The target was the Peptidase M15A C-terminal domain-containing protein from Burkholderiales.

Target sequence: MKLTEHFTLQEFLYSDTAGRHGINNVPPDNSPVYANLRKLAETLEQVRTLFGLPVHINSGYRCPALNKAVGGVRNSAHLAGLAADIRIDGIAPHDVTRRITASDLAFDQCIDEGTWTHLSIDPRMRRQVFRAGS

Starting minibinder: QAPLWESLSEEELEEVRRLMRAAAARARSETPKERRRRMSLSEFMRLLGERLAEELRRHGSPRLARLDSSDALAVFARNLSAEVAEAYRVFRAR

This is the structural model for those sequences.
Amino acid sequence: MKLTEHFTLQEFLYSDTAGRHGINNVPPDNSPVYANLRKLAETLEQVRTLFGLPVHINSGYRCPALNKAVGGVRNSAHLAGLAADIRIDGIAPHDVTRRITASDLAFDQCIDEGTWTHLSIDPRMRRQVFRAGS
Amino acid sequence: QAPLWESLSEEELEEVRRLMRAAAARARSETPKERRRRMSLSEFMRLLGERLAEELRRHGSPRLARLDSSDALAVFARNLSAEVAEAYRVFRAR
């Protein structure tokens, strides 16, 4: 199911870890997560436009069981479909994070994780920027 | 209406630093080693923010006791980025 021009629902739900643990990583019917994922996909369209390159989603929505399996915290934005861990081929996560934060894109967190960029759109839209140990 | 976290005094920031170190130690002690090694920085920051908000409620001055976990995340990014990065490194160690 396409959420936006370049992003499908399945891209946000896919998880190798869910498969290995027999976890059905699907939000409940009528969950607000679906509306959140549409908004997140719209945000990622802006990222795609900013770079002119495909955006790869390493992790999107996590159901509670998946979140526990990956070591996530109970208030993770991934639980609500408000965060995506992304990569862009050929661009280091440091540079992905820096260019997003230098733009006028609306976000709550944009964090360089070392091997990916974490981008969230929690409603407060605090524009928090951070990098893993440098 | 500027948020409280935007206008912390130097004395208030030092109090937050002290309580953040306590919160980080608590987060590390509560979290199994296997989970600590898997936890991303973004997940750690949310855990730390939650623990700091608890420390501020229990031990902080009246103004600081009003900061919630989301406010804590803002303070981390604005004022304490080096300290949080170090706390994350320690959190994942060993």
């Amino acid at each position: 199911m396409k959420l936006t021009e370049h992003f499908t629902l399945q891209e946000f739900l896919y998880s190798d870890t869910a498969g290995r643990h027999g976890i059905n990583n699907v939000p409940p019917d009528n969950s607000p997560v679906y509306a959140n994922l549409r908004k997140l996909a719209e945000t990622l369209e802006q990222v795609r436009t900013l770079f002119g390159l495909p955006v790869h989603i390493n992790s999107g929505y996590r159901c509670p069981a998946l979140n526990k399996a990956v070591g996530g915290v109970r208030n993770s934005a991934h639980l609500a479909g408000l965060a995506a861990d992304i990569r862009i081929d050929g661009i280091a996560p440091h540079d992905v994070t820096r260019r997003i934060t230098a733009s006028d894109l609306a976000f709550d967190q944009c964090i360089d994780e070392g091997t990916w960029t974490h981008l969230s759109i929690d409603p407060r839209m605090r524009r928090q920027v951070f990098r893993a140990g440098s | 209406q500027a948020p409280l976290w935007e206008s912390l005094s130097e004395e208030e920031l030092e109090e937050v630093r002290r309580l953040m170190r306590a919160a980080a130690a608590r987060a590390r002690s509560e979290t199994p080693k296997e989970r600590r090694r898997r936890m991303s920085l973004s997940e750690f920051m949310r855990l730390l923010g939650e623990r700091l908000a608890e420390e501020l409620r229990r031990h902080g001055s009246p103004r600081l006791a009003r900061l919630d976990s989301s406010d804590a995340l803002a303070v981390f990014a604005r004022n304490l980025s080096a300290e949080v990065a170090e706390a994350y490194r320690v959190f994942r160690a060993r």

All structures and changes in binding described here were predictions, not measurements.

The first trial made the replacement Ser81→Val in the binder's fourth helix, where the serine lay against the target's Phe130. The variant was a poorer predicted binder than the starting design, which remained the incumbent. It could not be placed reliably on the target, so one can only guess that a branched side chain sat awkwardly beside the ring.

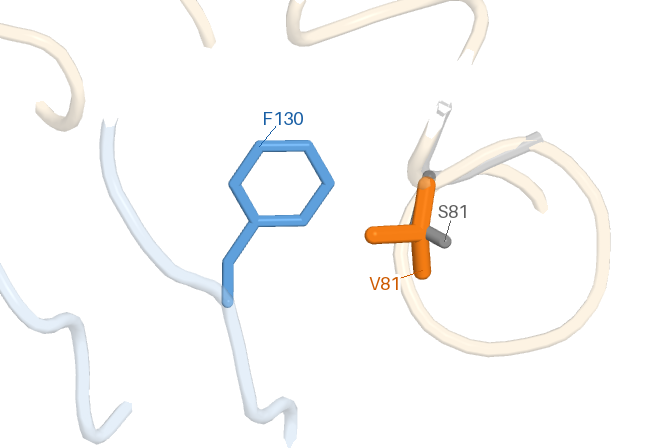
Ser81→Val overlaid on the incumbent's pose, with the old side chain gray, the new one orange and the target's Phe130 blue. Each close-up shows one of several predicted models, with close polar atoms joined by dashes; the text goes by what most predictions agree on, which may be fewer bonds.

Trial 2 combined Arg38→Gly in helix 2 with Leu73→Val in helix 4. The arginine had grazed the target from Lys68 to Gly71, and the leucine had brushed its Gln109, Arg126 and Gln128. The result was a predicted loss, with no dependable model of the complex. Both new residues favor helices less than the old ones, so either might have loosened the binder's fold.

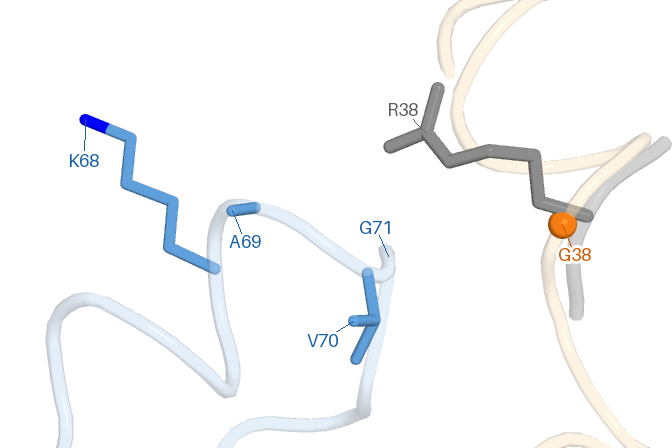
Arg38→Gly beside the target's Lys68, Ala69, Val70 and Gly71.

In trial 3, Leu41→Arg accompanied Leu73→Phe at the lightly engaged helix 4 position. Leu41, in helix 3, had rested on the target's Ile111, Phe130 and Ala132 while its backbone hydrogen-bonded to Glu113. Predicted binding fell, and the binder's placement was uncertain. A charge on that hydrophobic patch was a plausible cause, although the phenylalanine could have contributed.

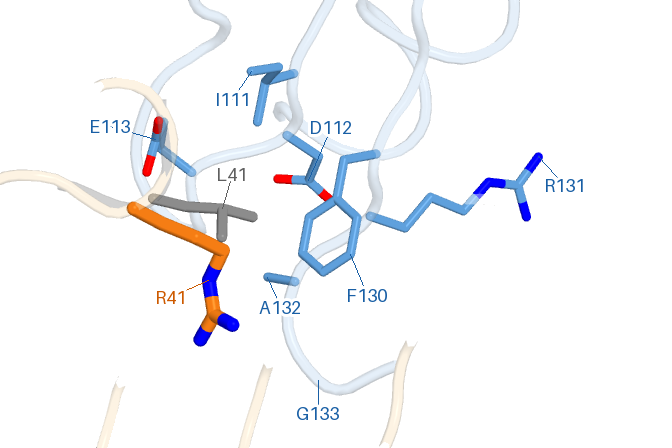
Leu41→Arg among the target's Ile111, Glu113, Phe130 and Ala132.

Trial 4 changed two helix 4 residues that touched the target's Phe130, through Ser81→Met and Val84→Leu. This gave a poorer predicted binder. No trustworthy contacts emerged, but the larger side chains may have crowded the ring.

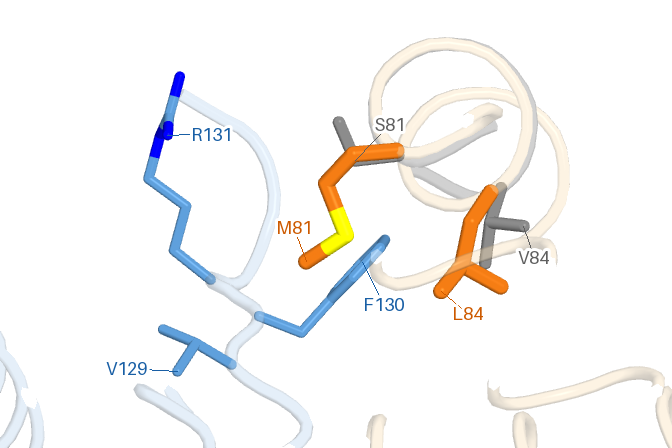
Ser81→Met and Val84→Leu overlaid on the incumbent's pose near the target's Val129, Phe130 and Arg131.

Trial 5 paired Glu43→Val with Leu73→Phe. Unlike the peripheral Leu73, Glu43 in helix 3 was closely engaged with the target: it formed a salt bridge with Arg62, lay against Gly72, Val73 and Ser76, and hydrogen-bonded to Ser76 and the Val73 backbone. A predicted loss followed, without a well-defined complex. Valine cannot make a carboxylate's polar bonds, which offered a likely explanation, though its effect was not isolated.

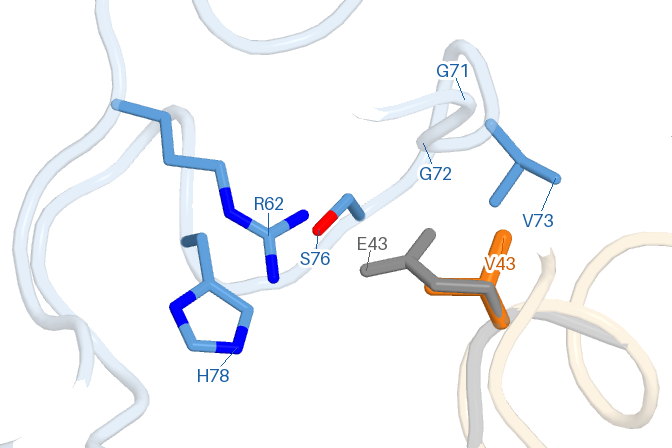
Glu43→Val overlaid on the incumbent's pose by the target's Arg62, Val73 and Ser76.

Trial 6 altered the same glutamate with Glu43→Pro and added Arg35→Val in helix 2, where the arginine had touched the target's Gly71 and hydrogen-bonded to its Gly72 backbone. The pair made a poorer predicted binder whose position was unresolved. Both replacements removed polar groups that had held the target's loop, and proline may also have distorted helix 3.

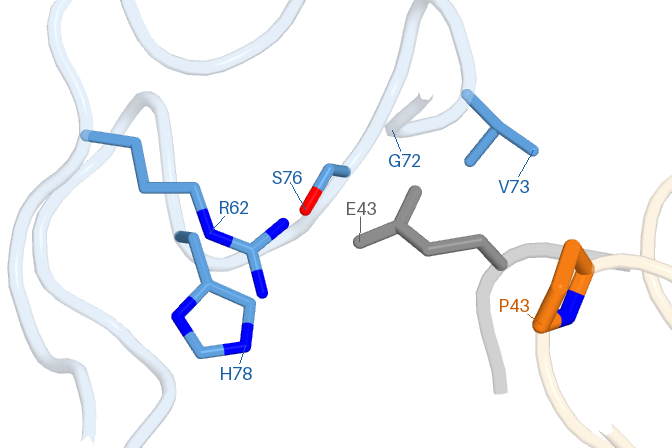
Glu43→Pro with the target's Arg62, Gly72, Val73 and Ser76.

Ser42→Tyr stood alone in trial 7. This helix 3 serine had nestled against the target's His118 and hydrogen-bonded to both it and Glu113, also engaging the latter through its own backbone. The replacement brought a predicted loss. There was no reliable structure to inspect, but a site suited to a small hydroxyl probably lacked room for a phenol ring.

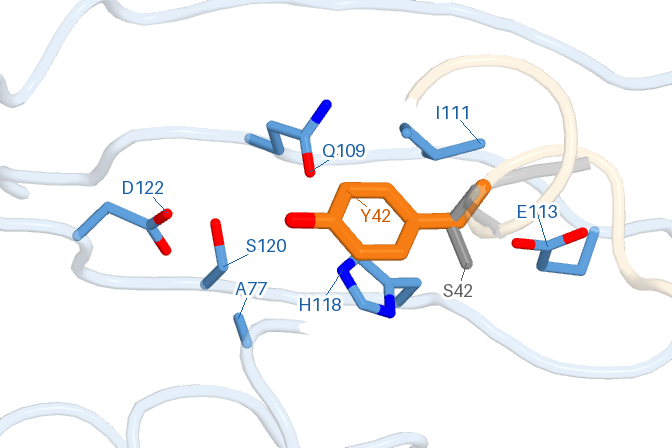
Ser42→Tyr overlaid on the incumbent's pose among the target's Gln109, Ile111, Glu113 and His118.

Trial 8 tested Leu41→Phe, where the leucine met the target's Ile111, Phe130 and Ala132. The variant was a poorer predicted binder, and its docking was uncertain. Phenylalanine kept the hydrophobic character, and the contacts did not explain the loss in this background.

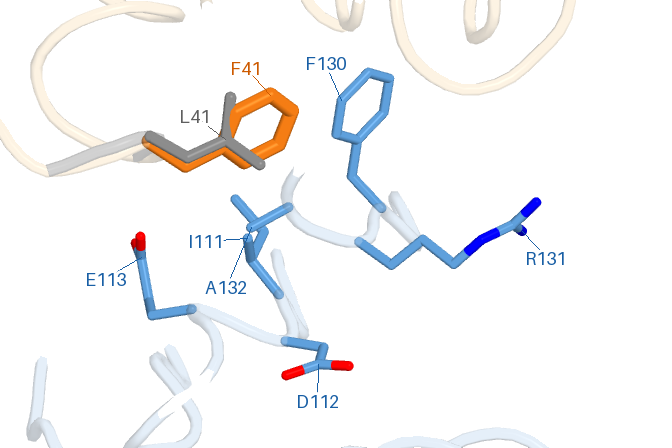
Leu41→Phe overlaid on the incumbent's pose at the target's Ile111, Phe130 and Ala132.

In trial 9, Arg35→Tyr and Glu43→Phe replaced the binder's partners for the target's Gly72 backbone and Arg62, respectively. Predicted binding weakened, and no convincing arrangement was found. Lost charges or added bulk at either position could have been responsible.

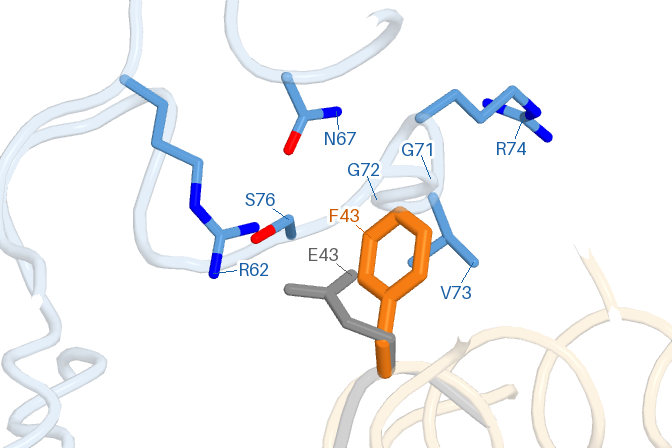
Glu43→Phe overlaid on the incumbent's pose near the target's Arg62, Gly72, Val73 and Ser76.

Trial 10 joined Trp5→Tyr, in a binder loop without lasting target contact, to Glu43→His at the salt bridge. The outcome was a predicted loss, leaving the starting design as incumbent. The complex was poorly defined, but a mostly neutral histidine seemed an unlikely substitute for an acid facing the target's Arg62. An effect of the tyrosine on the fold could not be excluded.

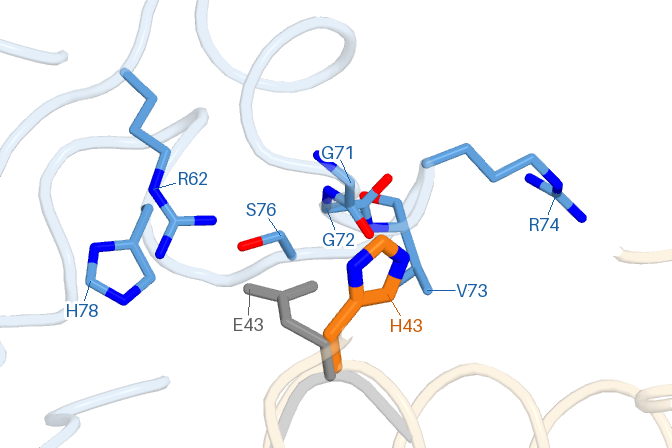
Glu43→His overlaid on the incumbent's pose beside the target's Arg62, Val73 and Ser76.

Trial 11 combined Glu43→Asp, again at the salt bridge, with Arg46→Glu one helical turn along. Arg46 had touched the target's Asn75, hydrogen-bonded to its Gln109 and paired with its Asp122, but also lay near its positively charged Arg126. This produced a large predicted gain, and both replacements entered the incumbent.

Asp43 kept the bridge to the target's Arg62 and the bond to its Val73 backbone, while giving up Ser76. Glu46 lay against the target's Val73 and hydrogen-bonded to its Asn75 and Gln109. The Asp122 bridge disappeared, as did the contact of binder Met39 with target Val73. Relief of repulsion from Arg126 may have outweighed those losses, or the shorter acid may have fitted better; the trial did not separate the two.

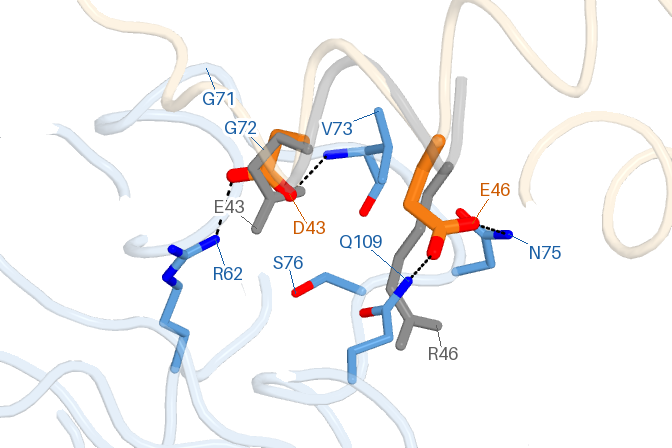
Glu43→Asp and Arg46→Glu with the target's Arg62, Val73, Asn75 and Gln109.

Trial 12 made Ala74→Ser and Phe76→Met in helix 4, whose old side chains had only skimmed the target's Gln128 and Phe130, respectively. The variant was a better predicted binder and became the incumbent. Ser74 hydrogen-bonded to Gln128, while Met76 remained at the fringe of Phe130. That ring gained contact with the binder's Ala77 and lost it with Ser81. The new hydrogen bond was an attractive explanation, but repacking due to the methionine was also possible.

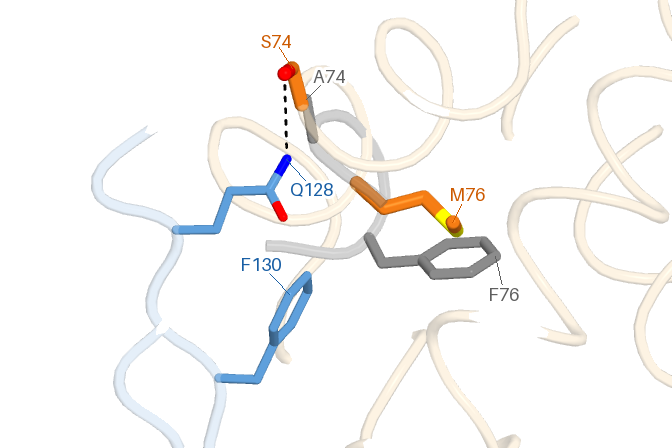
Ala74→Ser and Phe76→Met beside the target's Gln128 and Phe130.

Ala2→Leu, in trial 13, changed a residue in the binder's N-terminal loop that had no persistent contact with the target. It registered a predicted loss and was dropped. The leucine made no lasting contact either, so the interface offered no explanation.

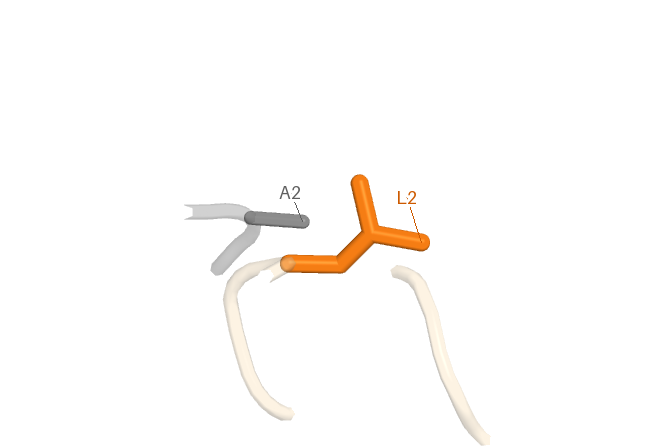
Ala2→Leu, with no target residue near enough to draw.

Trial 14 introduced Met45→Val in helix 3, where the methionine leaned on the target's Phe130. A predicted gain carried the valine into the incumbent. Val45 still touched Phe130, and the binder's Leu73 now settled against the ring too. The more compact side chain perhaps let its neighbors close in.

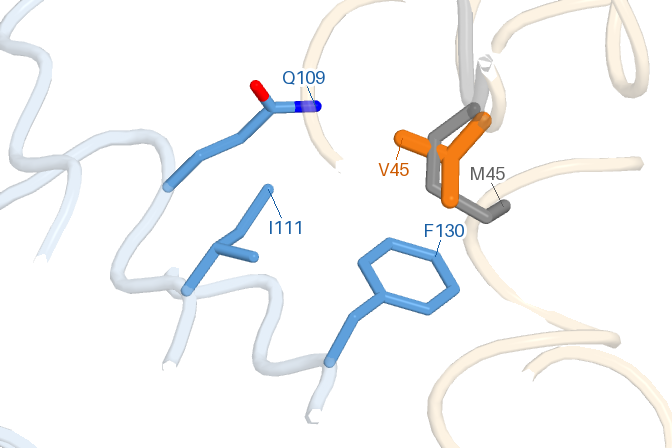
Met45→Val near the target's Gln109, Ile111 and Phe130.

In trial 15, Ser74→Tyr replaced the serine that hydrogen-bonded to the target's Gln128. This was a poorer predicted binder, so the serine stayed. Tyrosine lay against the target's Arg126 and Gln128 but lacked the hydrogen bond, suggesting that extra bulk did not compensate for a well-placed hydroxyl on this polar surface.

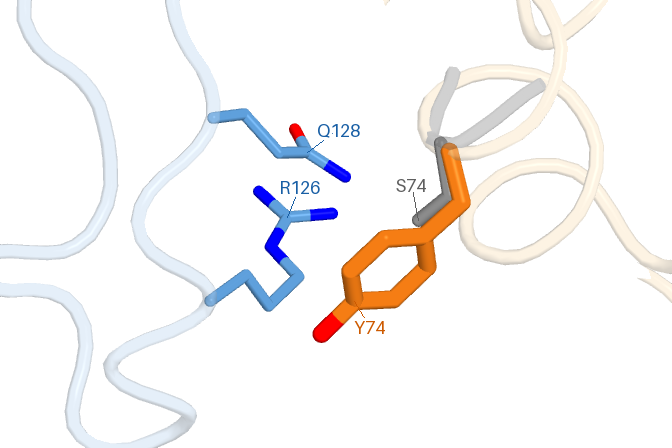
Ser74→Tyr against the target's Arg126 and Gln128.

Trial 16 combined Leu41→Phe with Val45→Ile. In the incumbent, Leu41 covered the target's Ile111, Phe130, Arg131 and Ala132, and Val45 touched Phe130. Predicted binding was essentially unchanged, and neither replacement was kept. Phe41 preserved the leucine's contacts, and Ile45 additionally reached Ile111. The binder's Ala85 took over from its Tyr88 against Ala132, while its Leu73 left Phe130, so gains and losses may have cancelled. Set beside trial 8, this suggested that tolerance for Phe41 depended on the surrounding sequence.

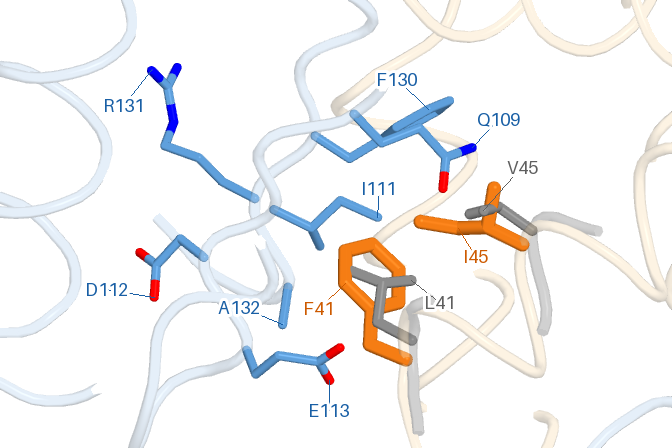
Leu41→Phe and Val45→Ile among the target's Ile111, Phe130, Arg131 and Ala132.

The best design was therefore that of trial 14, a far better predicted binder than the start, carrying Glu43→Asp, Met45→Val, Arg46→Glu, Ala74→Ser and Phe76→Met. Its interface was modelled with confidence.

Best sequence: QAPLWESLSEEELEEVRRLMRAAAARARSETPKERRRRMSLSDFVELLGERLAEELRRHGSPRLARLDSSDALSVMARNLSAEVAEAYRVFRAR

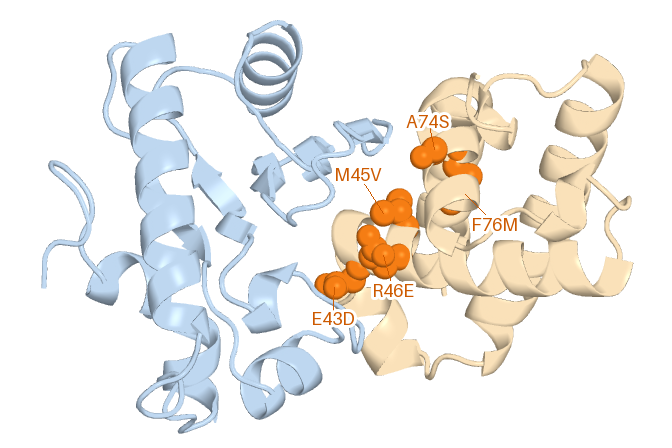
The whole final complex, with the target pale blue, the binder pale orange and the side chains that differ from the start as orange spheres.

Overall, the predictions favored a binder that met this target with precise polar groups on helix 3: a small Ser42 for the target's Glu113 and His118, Asp43 for its Arg62 and Val73 backbone, and Glu46 for its Asn75 and Gln109, the two acids having been introduced only together. On either side, the binder's Arg35 and Arg38 bonded to the target's backbone between Ala69 and Gly72, and its Ser70 and Ser74 bonded to the target's Arg126 and Gln128. The target's Phe130 was the hydrophobic center, best served by the binder's small to medium nonpolar Leu41, Val45, Leu73, Met76, Ala77 and Val84.

The predictions disfavored tyrosine at binder positions 42 and 74 and valine at 81. On the weaker evidence of paired replacements, they also argued against a positive charge at 41, losing the acid at 43, or removing the arginines at 35 and 38. No trial that enlarged a side chain produced a predicted gain.